A helical serine, flanked by hydrophobic side chains and acidic residues, marked the binding site on the target, a barstar (barnase inhibitor) domain-containing protein from Actinomycetes. A series of nanobody variants was ranked against this site. All structures and outcomes were computed, and none came from an assay.

Target sequence: MTGYRIDGEDVGGIADLYEQFNREFMRDEDWEMGASLDALNDVLHRLDTESRDGDQAVVVWHDHARSREVLGFEATQRWLLDKLAQPHAYDEARIMSDLDALRAGTGKTYFDLVLEVFSDHPLIDLQLR

Starting nanobody sequence: QVQLVESGGGMVQPGGSLRLSCAASGFTFSDSFMSWVRRAPGKGPEWVSTIVENGRIFSYAESVEGRFTISRDNAKNTLYLQMNSLKPEDTALYYCAKISGWGSIESIDYWGQGTQVTVSS

Folding the sequences together gives this model.
């Protein structure tokens, strides 16, 4: 019965996506997750662990095609370029490689990376609508 | 050399079933999103279904939802499409596709040769 909802038409960028993740996954917490894939992974791991008691978590992502567009090439490129502007925080060579792959059409978008994070948690059922 | 070889197509009556297979080689299959795409006579390509690397997340075009099931066997490097309750509108050349990103014709890196599905009485 545990159900969560992502409203894809209300996702205008990465920050909006994490506002929805916090609204849905952190409602019983006195803190918020940071806007990062690592933070998302940690929160989903907690939810996955809690679902081992027999309550599978279902996340329905409504209008996901709109989210795919919004979190596509342009958002992903900006995200990677923002990381390059903070060289002491990130591995420049790896970020450049990711950026090159994205520009060549062989790299993954932010949307794709979010799906991969969800897929690593087998008791969380992500449904794309 | 990336190779995608589709099989399992044929002629069936409306309401029938077919199971398509796609044998993949030349890349690490378990690291790729995979799609089925079809092209009906006189039409452009239409996305049918996509599945993530480990098979846990998938999606379907509205026109096939509830009738088709995508799956993969990473140990055999094979992608599948189970097609039930087939309709004449499902008549098309079905392609297996290696894609770089979710759910887009434009994200297709490689196509197979296709397998023909014909649904007619």
């Amino acid at each position: 019965m545990t159900g969560y909802r992502i409203d894809g038409e209300d996702v205008g960028g990465i920050a909006d996506l994490y506002e929805q993740f916090n609204r849905e996954f952190m409602r019983d917490e006195d803190w918020e997750m940071g806007a990062s894939l690592d933070a998302l992974n940690d929160v989903l791991h907690r939810l996955d662990t809690e679902s081992r008691d027999g309550d599978q978590a279902v996340v329905v992502w409504h209008d996901h095609a709109r989210s795919r567009e919004v979190l596509g090439f342009e958002a992903t490129q900006r995200w990677l370029l923002d990381k390059l502007a903070q060289p002491h925080a990130y591995d420049e060579a790896r970020i450049m490689s990711d950026l090159d792959a994205l520009r060549a059409g062989t790299g993954k978008t932010y949307f794709d990376l979010v799906l991969e994070v969800f897929s690593d948690h087998p008791l969380i059922d992500l449904q794309l609508r | 050399q990336v190779q995608l070889v589709e099989s399992g197509g044929g002629m069936v009556q409306p309401g029938g079933s077919l199971r398509l297979s796609c044998a993949a080689s030349g890349f690490t299959f378990s690291d790729s999103f995979m799609s089925w795409v079809r092209r009906a006579p006189g039409k452009g390509p239409e996305w049918v279904s996509t599945i993530v690397e480990n098979g846990r997340i998938f999606s379907y075009a509205e026109s096939v939802e509830g009738r088709f099931t995508i799956s993969r066997d990473n140990a055999k490097n094979t992608l599948y499409l189970q097609m039930n309750s087939l309709k004449p509108e499902d008549t098309a050349l079905y392609y297996c596709a290696k894609i770089s990103g979710w759910g887009s014709i434009e994200s297709i890196d490689y196509w197979g040769q296709g397998t023909q599905v014909t649904v007619s009485s």

Residues were numbered sequentially along each chain, not by an antibody scheme. In the starting nanobody, N54 and R56 of CDR2 hydrogen-bonded to the backbone of that serine, target S119, while binder I57 lay against target L115, F118, S119, L126 and L128. Binder F33 in CDR1 and W102 in CDR3 met the same helix further along. Each round edited the parent sequence, meaning the best design up to that point, and was compared with it.

In round 1, R56N+W102I was predicted to weaken binding. Besides its hydrogen bond, R56 had rested on target P122. W102 had covered target F111, L115 and L128 and formed backbone hydrogen bonds with target R68 and D112. The variant could not be placed reliably, so its new contacts were unknown.

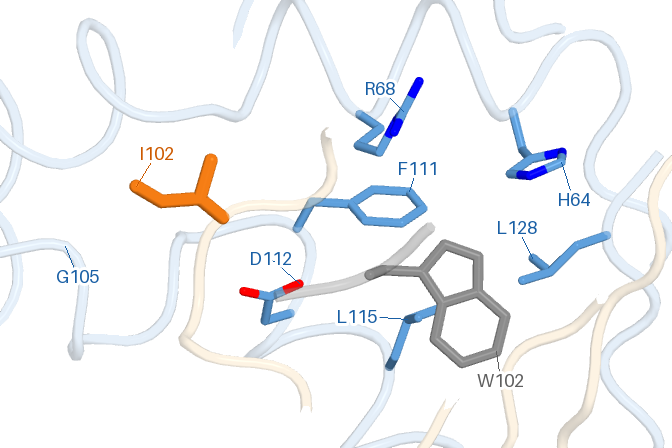
W102I overlaid on the parent pose near target F111, L115 and L128, with the old side chain gray, the new one orange and target residues blue. The close-ups each come from a single predicted structure, whose polar contacts are dashed; the text counts only contacts that most of the models share.

S100L, in round 2, left predicted binding about the same and was not kept. The CDR3 serine had hydrogen-bonded to the backbone of target G105 and touched target T106. Leucine retained only the T106 contact, which suggested that the bond was dispensable or offset by packing.

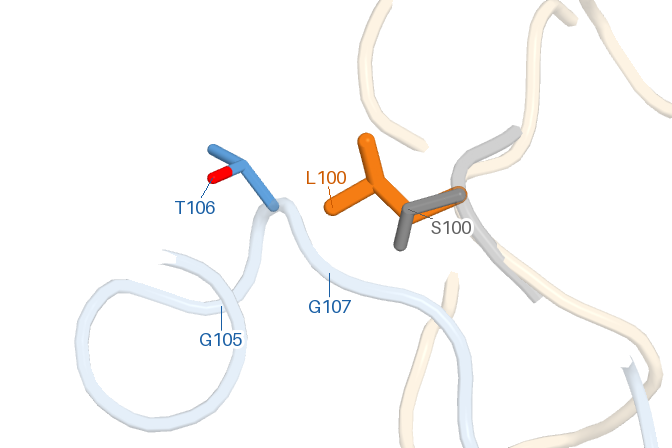
S100L beside target G105, T106 and G107.

Round 3, R56M+G103E, gave a large predicted loss, with no dependable pose. Methionine lacked arginine's hydrogen-bond donors, and glutamate added bulk and charge where the CDR3 glycine had only grazed target R68. Either could have been responsible.

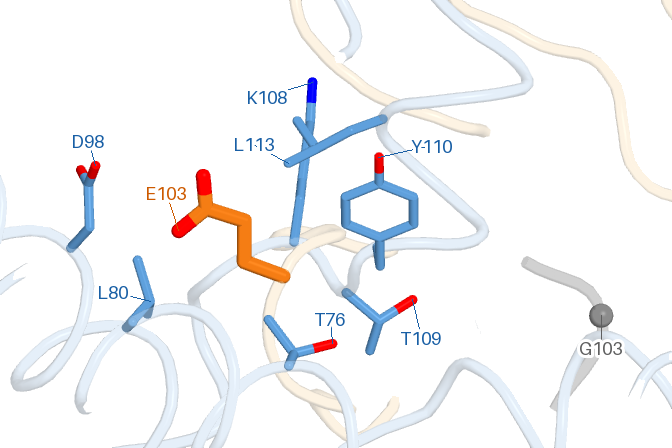
G103E overlaid on the parent pose, with target K108, T109, Y110 and L113.

In round 4, R56Y was disfavored by the calculation. The binding geometry was uncertain, but a rigid aromatic ring presumably could not reproduce arginine's reach to the backbone of target S119 while lying against target P122.

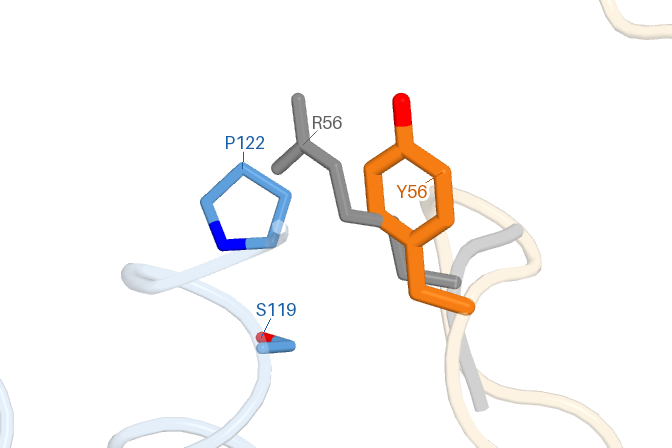
R56Y near target S119 and P122.

N54Q+R56Y+G101H, in round 5, was predicted to destabilize the complex greatly. It altered both residues bonded to target S119 and placed a ring at CDR3 position 101, where glycine had scarcely met target D112. No reliable pose emerged. The loss exceeded that of R56Y alone, implicating one or both additional edits.

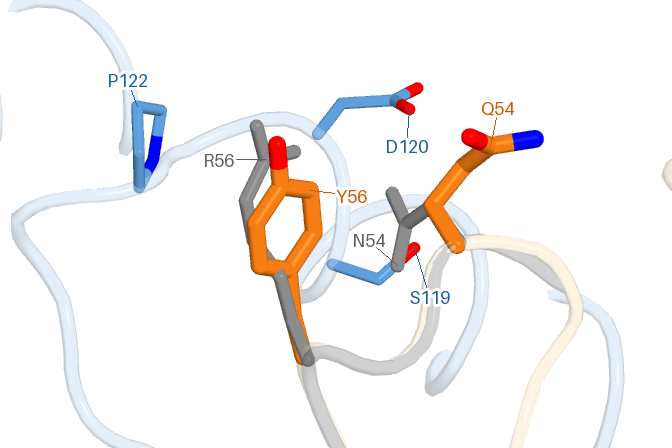
R56Y and N54Q overlaid on the parent pose near target S119, D120 and P122.

The round 6 variant, W102I, was expected to be a weaker binder. Its contacts could not be assigned, but isoleucine was probably too small to span target F111, L115 and L128 as the broad indole ring had done.

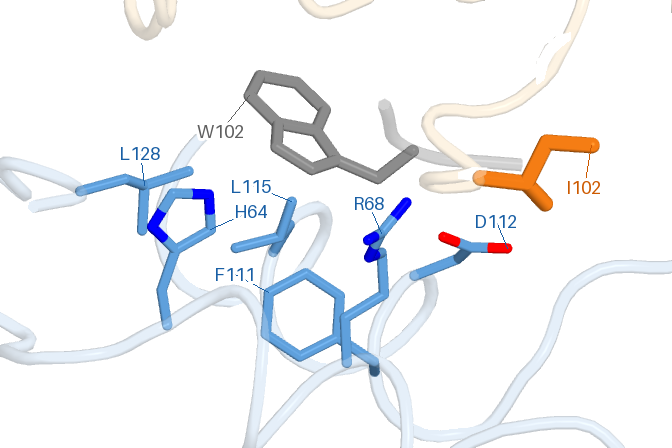
W102I overlaid on the parent pose among target R68, F111, D112, L115 and L128.

In round 7, R56K produced a large predicted loss, again without a trustworthy pose. Lysine preserved the positive charge, so the fit against target S119 and P122 seemed to depend on arginine's flat guanidinium group and its several donors. The contacts did not explain why lysine fared worse than tyrosine.

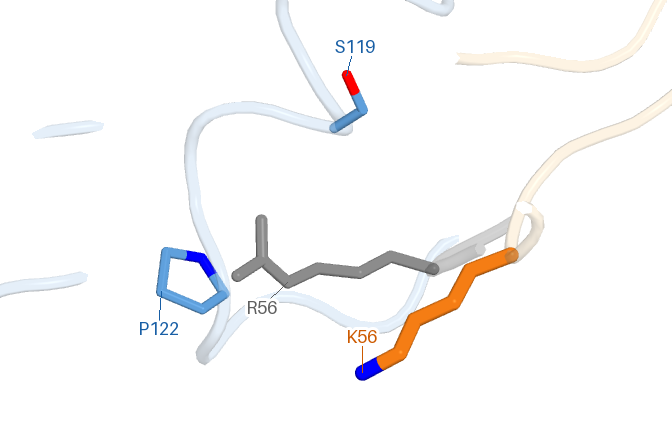
R56K near target S119 and P122.

G101S, in round 8, was predicted to strengthen binding greatly. Where glycine had barely reached target D112, serine formed a hydrogen bond, and binder V52 gained contact with target L115. A small hydroxyl was a natural partner for the carboxylate, and replacing glycine may also have steadied CDR3. This variant became the parent sequence.

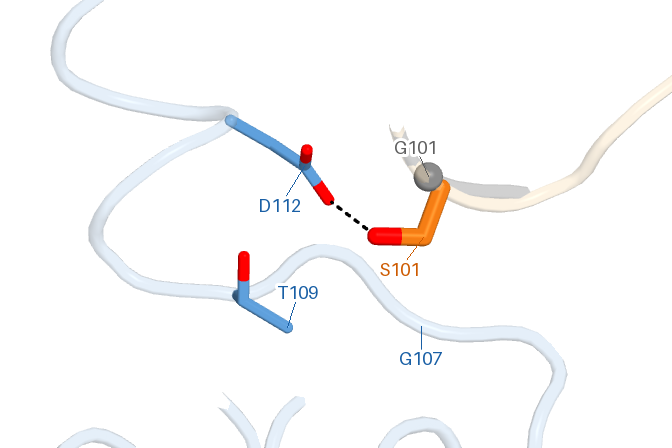
G101S with target G107, T109 and D112.

Round 9, N54R, was strongly disfavored. In the new parent sequence, asparagine had hydrogen-bonded to both the backbone and the side chain of target S119. Arginine instead formed a salt bridge with target D120, and binder R56 lost its packing on S119. The ion pair apparently did not repay the loss of that close fit.

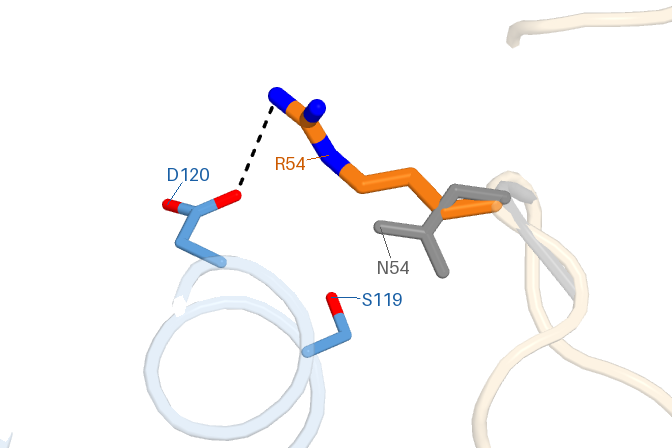
N54R beside target S119 and D120.

In round 10, N54K was predicted to weaken binding. Lysine likewise traded the bonds to target S119 for a salt bridge with target D120, and binder R56 again stopped packing on S119. The position seemed to suit a short amide better than a long cation.

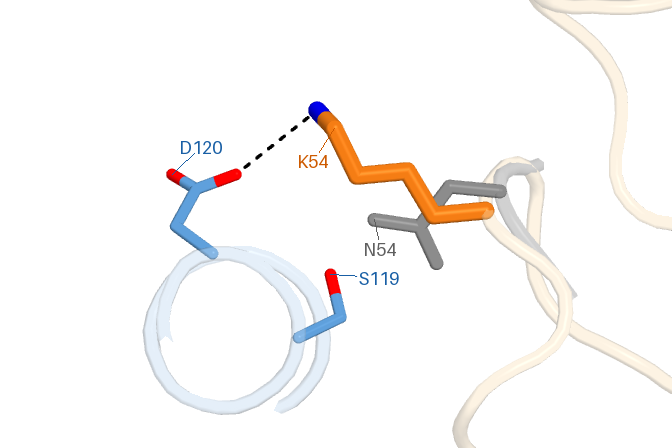
N54K beside target S119 and D120.

F33Y+R56S+F58Y gave a large predicted loss in round 11. Y33 added a hydrogen bond to target D112, but S56 only brushed target S119 and no longer reached target P122. Position 58 made no lasting contact with either ring. Packing of binder V52 on target L115 and of binder E53 on target E116 also disappeared. Earlier rounds made R56S a likely contributor, although it was not isolated.

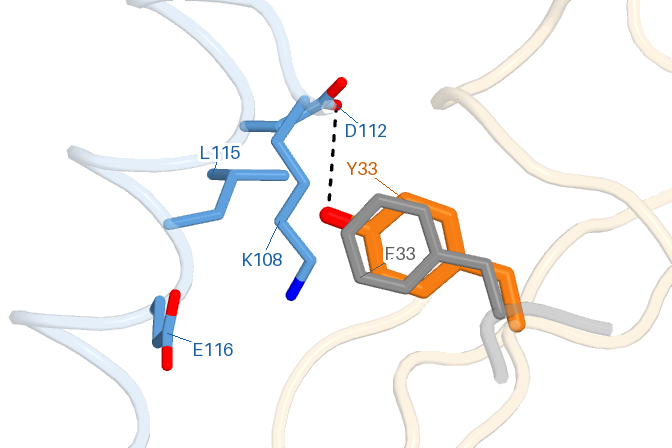
F33Y with target K108, D112, L115 and E116.

In round 12, S100H+S104T was favored by the calculation, and both edits entered the parent sequence. Histidine kept the bond to the backbone of target G105 and packed against G105 as well as T106. Binder position 104 still only grazed target R68, while binder F33 gained contact with target E116. Fuller coverage of the target loop was a plausible cause, but neither edit was tested alone.

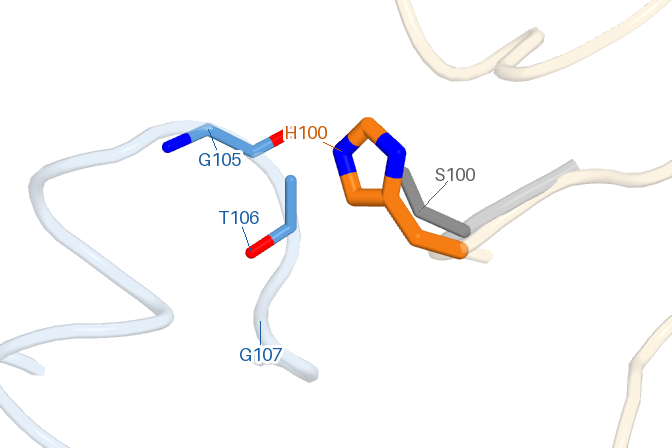
S100H beside target G105, T106 and G107.

E53S, in round 13, was predicted to destabilize the complex. The CDR2 glutamate had formed a salt bridge with target K108 while lying against the like-charged target E116. Serine hardly reached either, and binder I57 lost contact with target F118. Any relief from repulsion appeared to be outweighed by these losses.

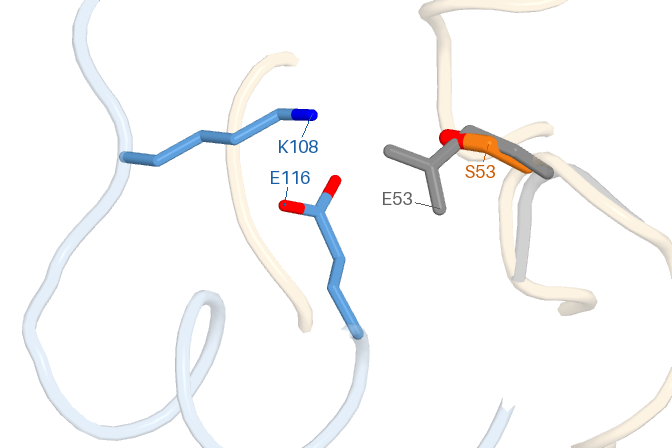
E53S with target K108 and E116.

The round 14 variant, N54Y+S101F, was expected to be a much weaker binder. Bulky rings replaced small polar side chains that had hydrogen-bonded to target S119 and D112, respectively. With no credible pose, crowding or lost bonds at either position remained possible explanations.

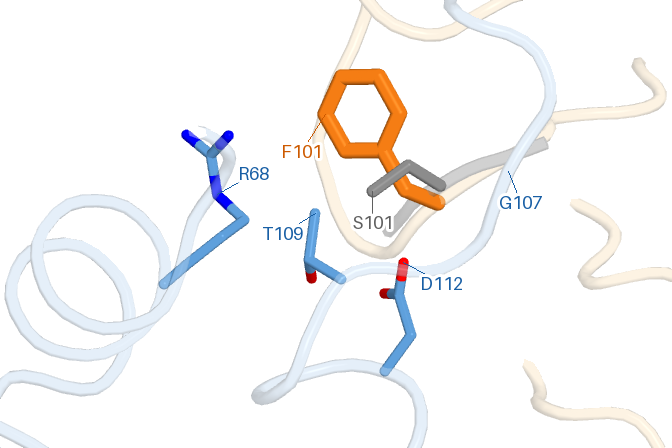
S101F with target R68, G107, T109 and D112.

In round 15, E53S+R56K+S101T was heavily disfavored and could not be positioned with confidence. E53S and R56K, which changed the partners of target K108 and S119, had each been unfavorable alone. Whether threonine could preserve serine's bond to target D112 therefore stayed unresolved.

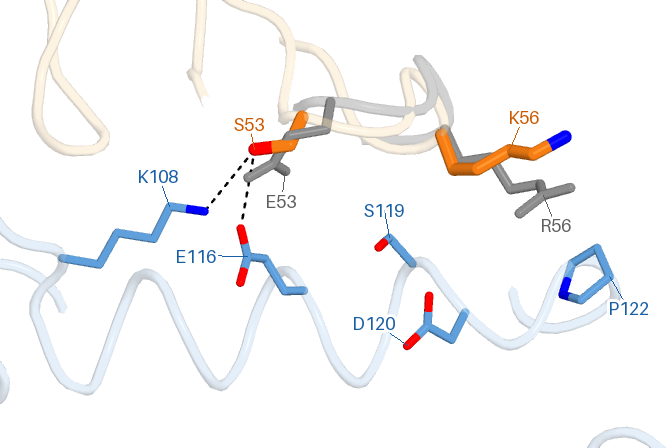
R56K and E53S with target K108, E116, S119 and P122.

F33Y, in round 16, brought a predicted loss. Phenylalanine had lain across target D112 and E116, whereas tyrosine packed against and hydrogen-bonded to D112 but left E116. Binder E53 also lost contact with target E116, and binder N54 lost its bond to the side chain of target S119. Accommodating the hydroxyl may have shifted these neighbors.

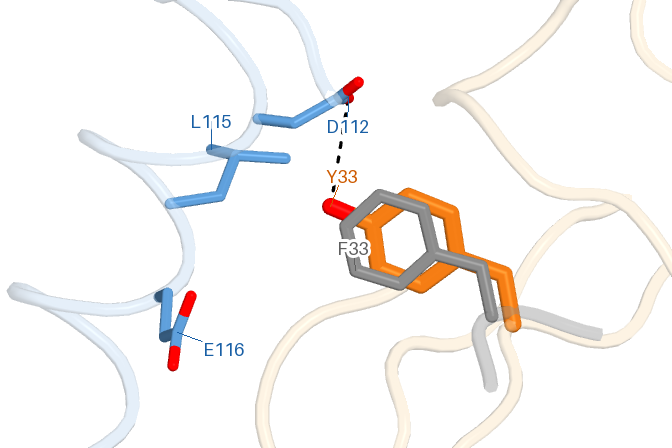
F33Y with target D112, L115 and E116.

In round 17, F33W+V52I+E53S was predicted to stabilize the complex and was retained. Tryptophan kept the contacts with target D112 and E116 and extended to K108. Isoleucine reached target S119 in addition to L115, and binder H100 gained a backbone hydrogen bond with target K108. S53 made no steady contact, forfeiting the salt bridge, and binder N54 kept only its bond to the backbone of target S119. Since E53S alone had been disfavored, added packing from one or both larger residues probably compensated.

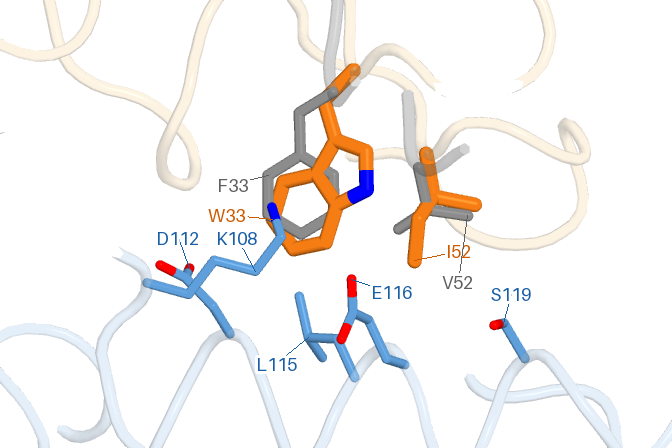
F33W and V52I with target K108, D112, L115, E116 and S119.

The best design overall was this variant, carrying F33W+V52I+E53S+S100H+G101S+S104T. Its interface was modelled with confidence, and it was expected to be a much stronger binder than the starting nanobody.

Final sequence: QVQLVESGGGMVQPGGSLRLSCAASGFTFSDSWMSWVRRAPGKGPEWVSTIISNGRIFSYAESVEGRFTISRDNAKNTLYLQMNSLKPEDTALYYCAKIHSWGTIESIDYWGQGTQVTVSS

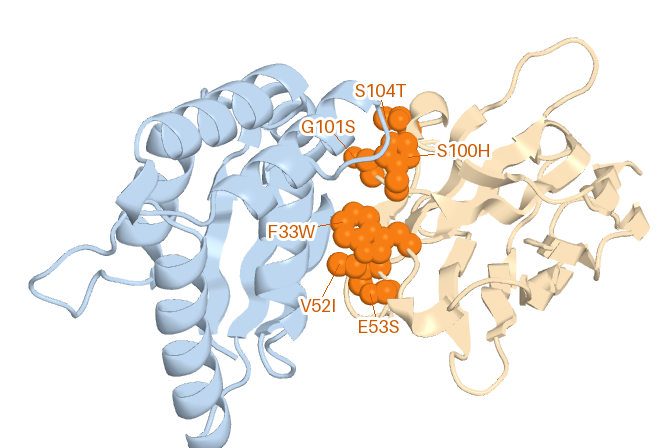
The whole final complex, with the target pale blue, the binder pale orange and side chains that differ from the start as orange spheres.

Taken together, the predictions favored a binder that held the backbone of target S119 through N54 and R56 and covered the hydrophobic patch around target L115 and L128 with I57 and W102. A serine at binder position 101, bonded to target D112, gave the clearest predicted gain from a single edit. Tryptophan at 33, isoleucine at 52 and histidine at 100 broadened the packing, although each was favored only in combination with other edits. The calculations disfavored replacing R56, even with lysine, shrinking W102 to isoleucine, placing long cations at 54 or tyrosine at 33, and removing the E53 salt bridge without added packing nearby. New polar contacts were not favored when they came at the expense of the existing fit along the target helix.